Student: The target is a bacterial cytidine deaminase: MNPEYQPLVDAARAALPLAQARYSGFRVAAALLCGDGTIVTGINVECSSYGGTICAERSALVGALSQGKSGFRAIAIATETEGPTMPCGICRQLLHDYAPGATVIAAGSNATAITTLRELLPHAFTL
The starting design is a 90-residue minibinder: GFHSYYSKENLYYFLKDFKKMLEKHLENIGKLSDEDRKEIEEAIAIIEEMIKTEEYDYEIIRRLLLFAHEIFQKHGVYNSQLFYYLQYFI

The predicted pose of the binder on its target:
Amino acid sequence: MNPEYQPLVDAARAALPLAQARYSGFRVAAALLCGDGTIVTGINVECSSYGGTICAERSALVGALSQGKSGFRAIAIATETEGPTMPCGICRQLLHDYAPGATVIAAGSNATAITTLRELLPHAFTL
Amino acid sequence: GFHSYYSKENLYYFLKDFKKMLEKHLENIGKLSDEDRKEIEEAIAIIEEMIKTEEYDYEIIRRLLLFAHEIFQKHGVYNSQLFYYLQYFI
């Protein structure tokens, strides 16, 4: 893995205990690398109403935008599962809108997948 | 989609994680009908066979995910793991 991304993965993993997964126990955390080099983390927040759940990558992006950050270069998504977990379909579109060239690193406990948001675009809506 | 960014190794771990999710559901549902239990157990067996043979059928995986989603909804169980997994195929 590019050593530039290890701090991003580490930040996402460190945020995992904060995840609010009270209904499923499925914890997800994300770390978004901003253009100025800062890292903004996000967690999934489950809602008793299915449509109200906020995924970790959305939390990170919204938080970063709310802090005036831009120029997003990469996002790491960490889970406690053995394998990697990619961004959800809605968040692929949202990430495309604000971070179209970003690298996506999905880190499980035993395996990591690295791709680009561009590679994910064939499976998301475009305008 | 799903296929272009996943190695066999990542599919192996995905299927192991999916199996664990279904097994956890069997353990945590107190009022599971015999029919629903049998269907979940059949899904687990199909996943186990794919893991054992390393012969992955993406359409079967997609159908199993949609089926799991329907069962979780029927039991009033919200599971964000399944929501994330469904995005692999949409």
How does it sit?

Tutor: The binder's first helix lies along the target loop around Glu82, while its fourth helix sets Tyr84 among target Phe26, Val28, Cys55, Glu57 and Cys88. All structures and outcomes here are computed, not measured.

Student: In the binder's first helix, Tyr13 rests against target Glu82, Gly83, Asn110 and Ala111, and Lys16 forms a salt bridge with that glutamate. What does Y13V+K16A do?

Tutor: It is predicted to impair binding severely, leaving no reliable placement. Losing the broad ring, the charge pair or both could be responsible.

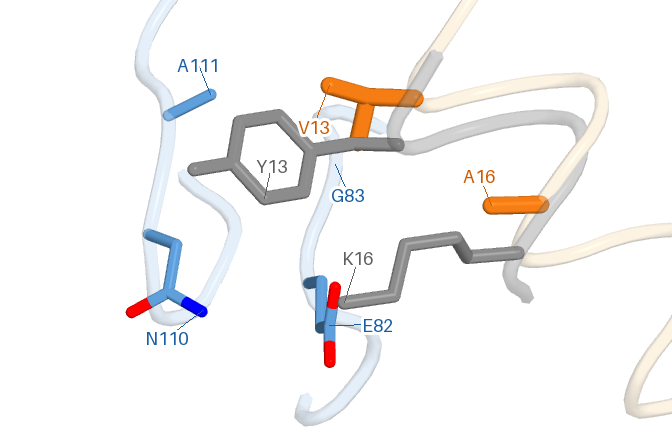
Y13V+K16A beside target Glu82, Gly83, Asn110 and Ala111, with old side chains gray, new ones orange and target residues blue. Throughout, dashed lines are the polar contacts of just the one model drawn; the description keeps to bonds found in a majority of the models.

Student: And D17R+Y84H? Binder Asp17 hydrogen-bonds to the target backbone at Glu82 and Gly83; Tyr84 does so to target Glu57 and the Ala56 backbone.

Tutor: This greatly underperforms in silico, and its position is uncertain. Arginine cannot accept hydrogen bonds as aspartate does, and histidine probably lacks tyrosine's reach.

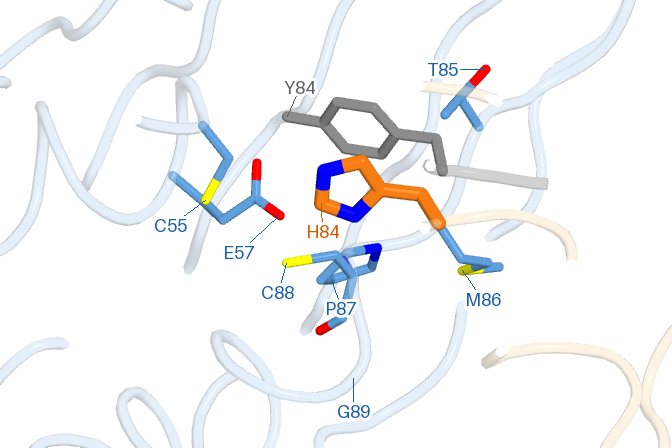
Y84H, laid onto the earlier design's pose, near target Cys55, Glu57 and Cys88.

Student: What about K24R+Y78P+Q87S? Binder Lys24 bonds to the backbone of target Ser24, Tyr78 meets target Glu46, Tyr50 and Thr53, and Gln87 meets target Cys88, Gly89 and Arg92.

Tutor: The design outperforms the start in silico and becomes the parent sequence. Arg24 only grazes target Ser24, Pro78 nestles against target Tyr23, Ser48 and Tyr50, and Ser87 keeps the hydrogen bond to target Gly89. Proline may steady the binder's loop, but no substitution can be credited alone.

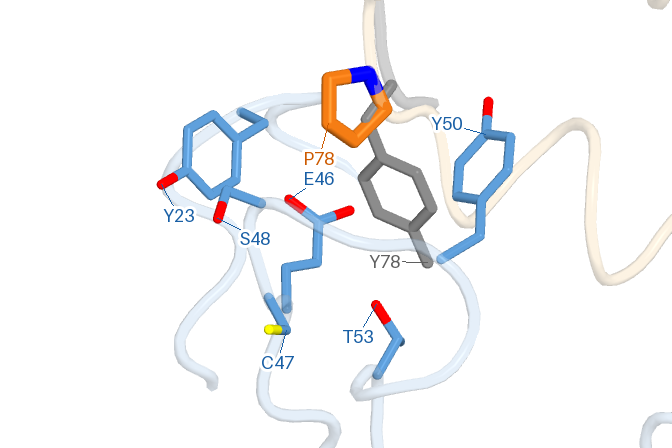
Y78P near target Tyr23, Ser48, Tyr50 and Thr53.

Student: Binder Tyr5 touches target Met86 and Leu120, Lys20 pairs with target Glu82, and Tyr88 contacts target Met86 and Arg92. How does Y5K+K20L+Y88R fare?

Tutor: It is predicted to be very damaging, with no trustworthy pose. A salt bridge is removed, and the new positive charges may be repelled by target Arg92.

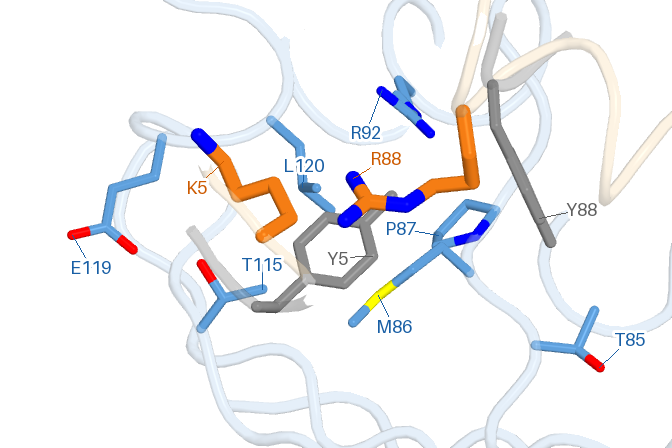
Y88R and Y5K near target Met86, Arg92 and Leu120.

Student: Y13N+Q81Y alters binder Tyr13, on the target's Glu82 loop, and Gln81, against target Phe26. What happens?

Tutor: Predicted binding falls sharply, and the complex is unresolved. Asparagine offers less surface, while tyrosine may crowd target Phe26.

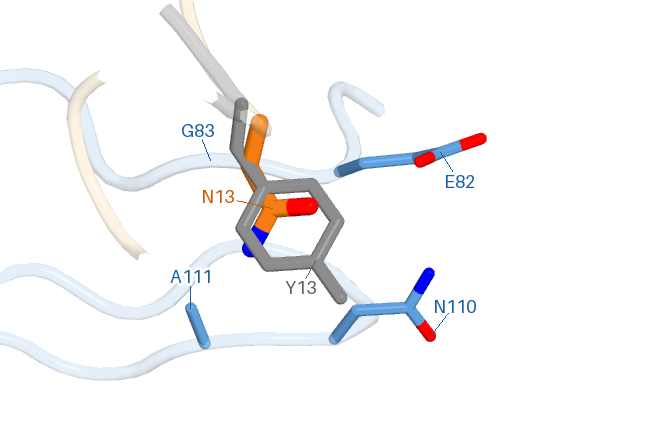
Y13N beside target Glu82, Gly83, Asn110 and Ala111.

Student: Binder Gln81 and Tyr84 both touch target Phe26. What of Q81F+Y84Q?

Tutor: It underperforms heavily in silico and finds no convincing pose. A ring at 81 apparently cannot replace the one at 84, and might itself interfere.

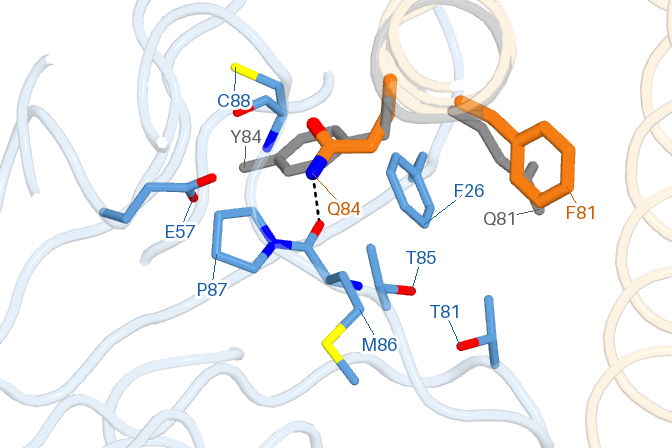
Y84Q and Q81F near target Phe26, Glu57 and Cys88.

Student: D17S+Y85K replaces the binder's backbone-bonding Asp17, along with Tyr85, which just brushes target Thr81. The result?

Tutor: It is predicted to impair binding greatly, with placement uncertain. Serine may be too short for aspartate's hydrogen bonds, though Tyr85 could also support the binder's fold.

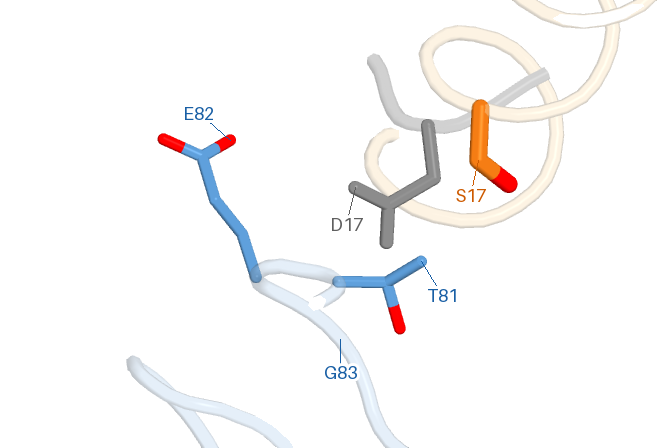
D17S beside target Thr81, Glu82 and Gly83.

Student: And P78Y+S87D, where binder Pro78 meets target Tyr23, Ser48 and Tyr50, and Ser87 meets target Cys88 and Gly89?

Tutor: This is predicted to be tolerated, with little change, so the parent sequence stays. Tyr78 regains its hydrogen bond to target Thr53, and Asp87 bonds to target Gly89 and Arg92, but contacts elsewhere slip. Proline at 78 therefore seems dispensable.

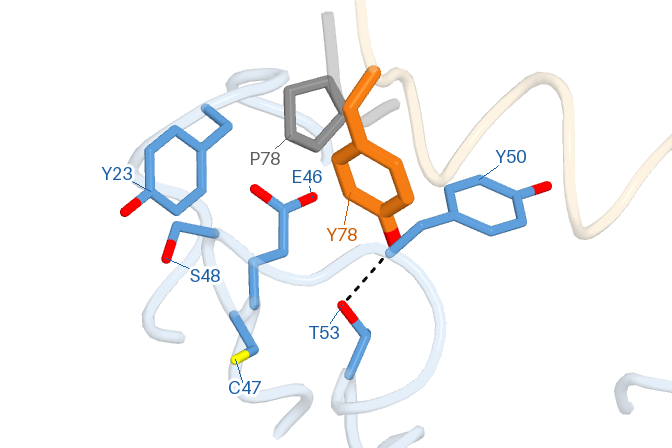
P78Y near target Tyr23, Glu46, Tyr50 and Thr53.

Student: Binder His3 and Tyr5 touch target Leu120, while Glu35 has no lasting contact. What does H3P+Y5G+E35K do?

Tutor: It performs about equally in silico and is not kept. Pro3 meets target Met86, Gly5 makes only glancing contact, and binder Ser4 and Tyr6 gain hydrogen bonds. This end of the binder seems able to rearrange and compensate.

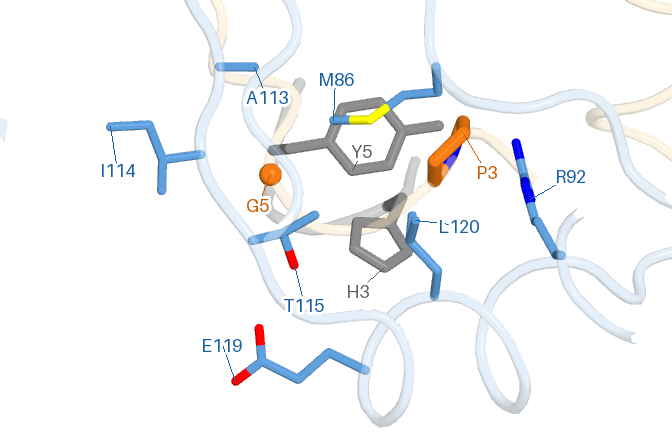
Y5G and H3P near target Met86, Thr115 and Leu120.

Student: What about Y13M+Y85P, changing the binder tyrosines beside target Glu82 and Thr81, respectively?

Tutor: The pair is predicted to be highly damaging, without a dependable pose. Methionine lacks the flat ring, and proline may disrupt the binder's fourth helix.

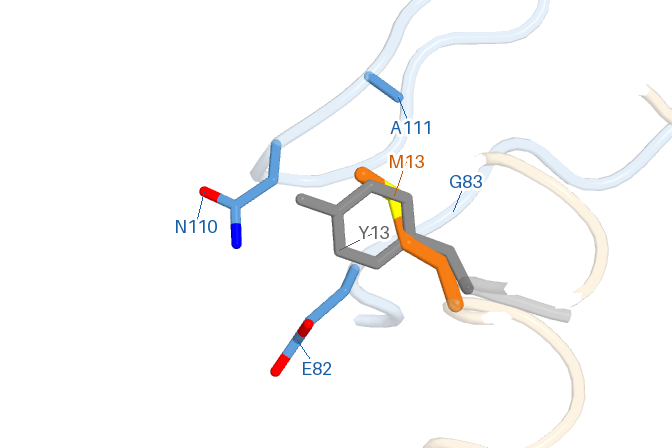
Y13M beside target Glu82, Gly83, Asn110 and Ala111.

Student: K16Y+K20Y+P78M replaces both binder lysines paired with target Glu82, and the proline by target Tyr23. How does it compare?

Tutor: It falls far below the parent sequence in silico, with no clear arrangement. Since position 78 accepts very different residues, the lost salt bridges are the likelier cause.

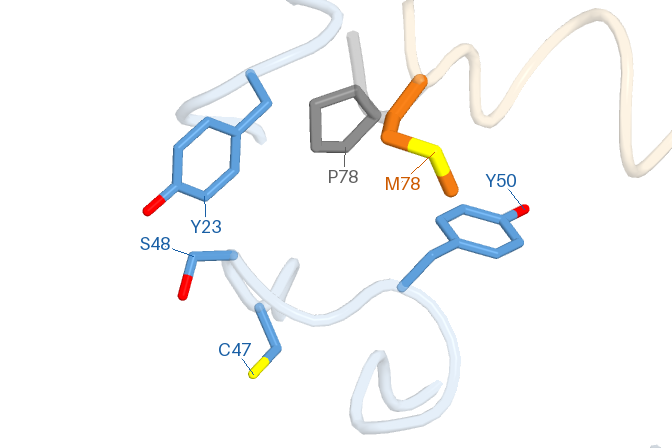
P78M near target Tyr23, Ser48 and Tyr50.

Student: Neither binder Asn28 nor Gln73 touches the target steadily. And N28R+Q73R?

Tutor: It is predicted to improve binding and becomes the parent sequence. Arg28 skims target Ser24, and Arg73 makes no lasting contact. Binder Tyr5 and Tyr6 gain hydrogen bonds to target Arg92 and Pro84, so the benefit may be indirect.

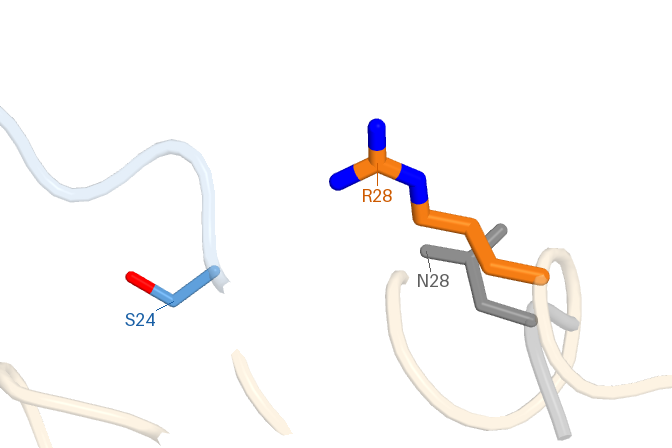
N28R near target Ser24.

Student: What does K20L+Y88E do to the design, given that binder Lys20 pairs with target Glu82 and Tyr88 bonds to the backbone of target Met86?

Tutor: It is predicted to impair binding. Glu88 forms a salt bridge with target Arg92, but the backbone bond goes, Leu20 loses touch with the target, and binder Tyr5 leaves that arginine. The new charge pair apparently cannot cover those losses.

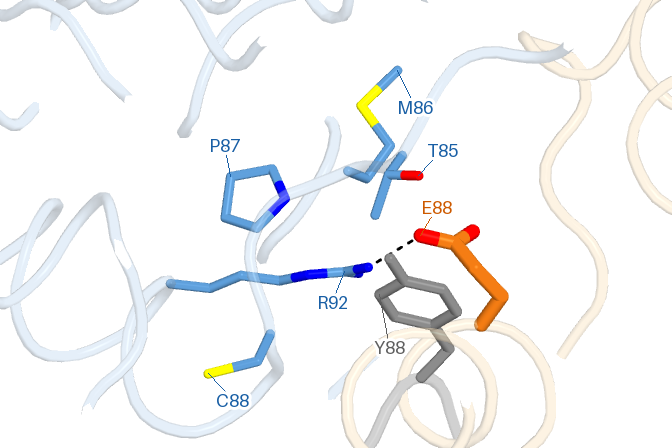
Y88E near target Met86 and Arg92.

Student: Binder Ser80 hydrogen-bonds to target Asn44 and Glu46, and Tyr84 to target Ala56 and Glu57. What about S80N+Y84F?

Tutor: The design underperforms by a wide margin in silico. Asn80 bonds to target Glu46 and Thr53. Phe84 still meets target Phe26, Thr85 and Cys88, but loses the hydrogen bonds and the contacts with target Val28 and Cys55. The hydroxyl probably anchors the ring, though Asn80 may share the blame.

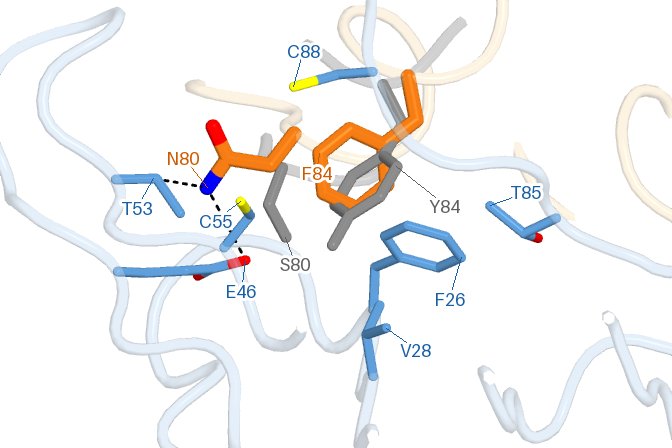
Y84F and S80N near target Phe26, Glu46, Thr53 and Cys88.

Student: K20N+Q81W+Y84L changes binder Lys20, paired with target Glu82, and both neighbours of target Phe26. The outcome?

Tutor: It is predicted to be severely damaging, and no pose is credible. The salt bridge and hydroxyl are both removed, and tryptophan may be too bulky.

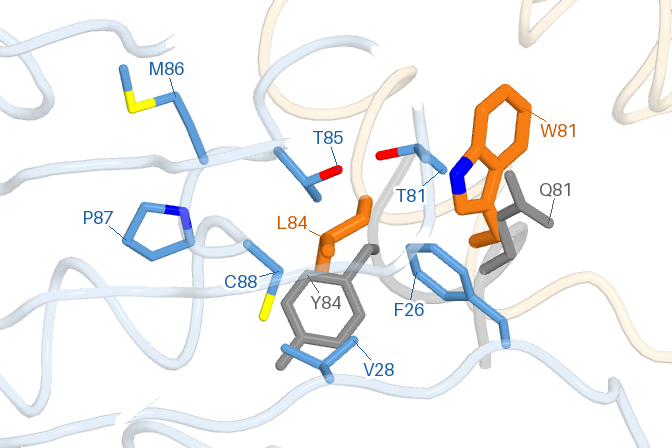
Y84L and Q81W near target Phe26, Val28 and Cys88.

Student: And H25M+G76Q? Neither binder His25 nor Gly76 has a steady target contact.

Tutor: This is predicted to be advantageous and is carried forward. Neither new residue holds a contact either, so the interface does not explain the gain.

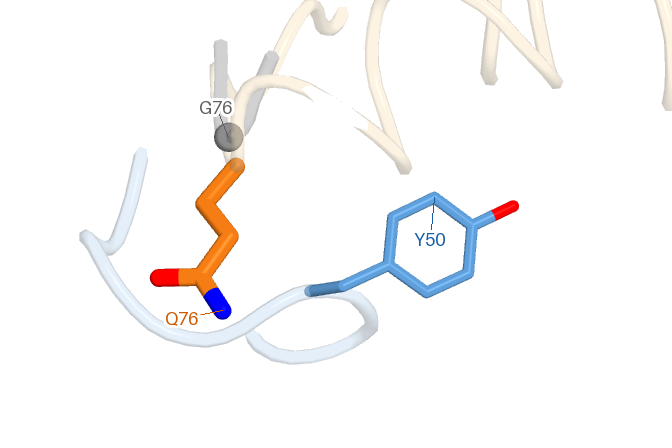
G76Q near target Tyr50.

Student: Which design is best overall?

Tutor: That one, carrying K24R+H25M+N28R+Q73R+G76Q+Y78P+Q87S. It far outperforms the start in silico, with a confidently modelled interface. Its sequence is: GFHSYYSKENLYYFLKDFKKMLERMLERIGKLSDEDRKEIEEAIAIIEEMIKTEEYDYEIIRRLLLFAHEIFRKHQVPNSQLFYYLSYFI

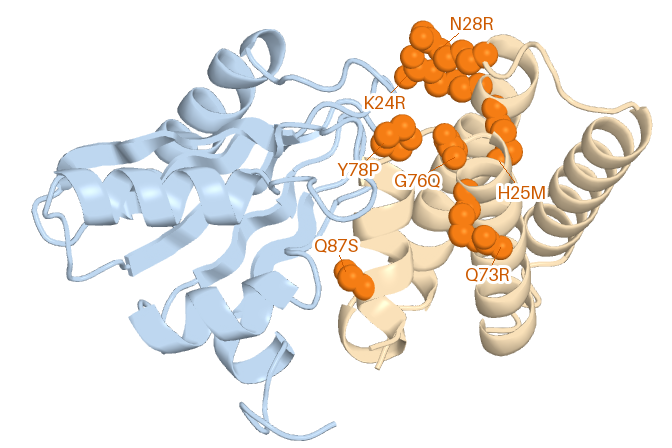
The final complex, target pale blue and binder pale orange, with side chains that differ from the start as orange spheres.

Student: What does this target want from a binder?

Tutor: The predictions favor tyrosine at binder position 84, its ring among target Phe26, Val28 and Cys88 and its hydroxyl within reach of Ala56 and Glu57. For the target's Glu82 loop, they favor the binder's flat Tyr13, hydrogen-bonding Asp17, and positive Lys16 and Lys20. Small, polar binder Ser80 suits target Glu46, and binder Tyr88 suits target Met86.

Binder positions 3, 5, 78 and 87 allow some variety, and gains can come from outside the main contacts. The predictions argue against replacing Tyr13 or Tyr84, neutralizing those lysines, or putting rings at 81 or charges at 88, although each of these was tried only alongside other substitutions.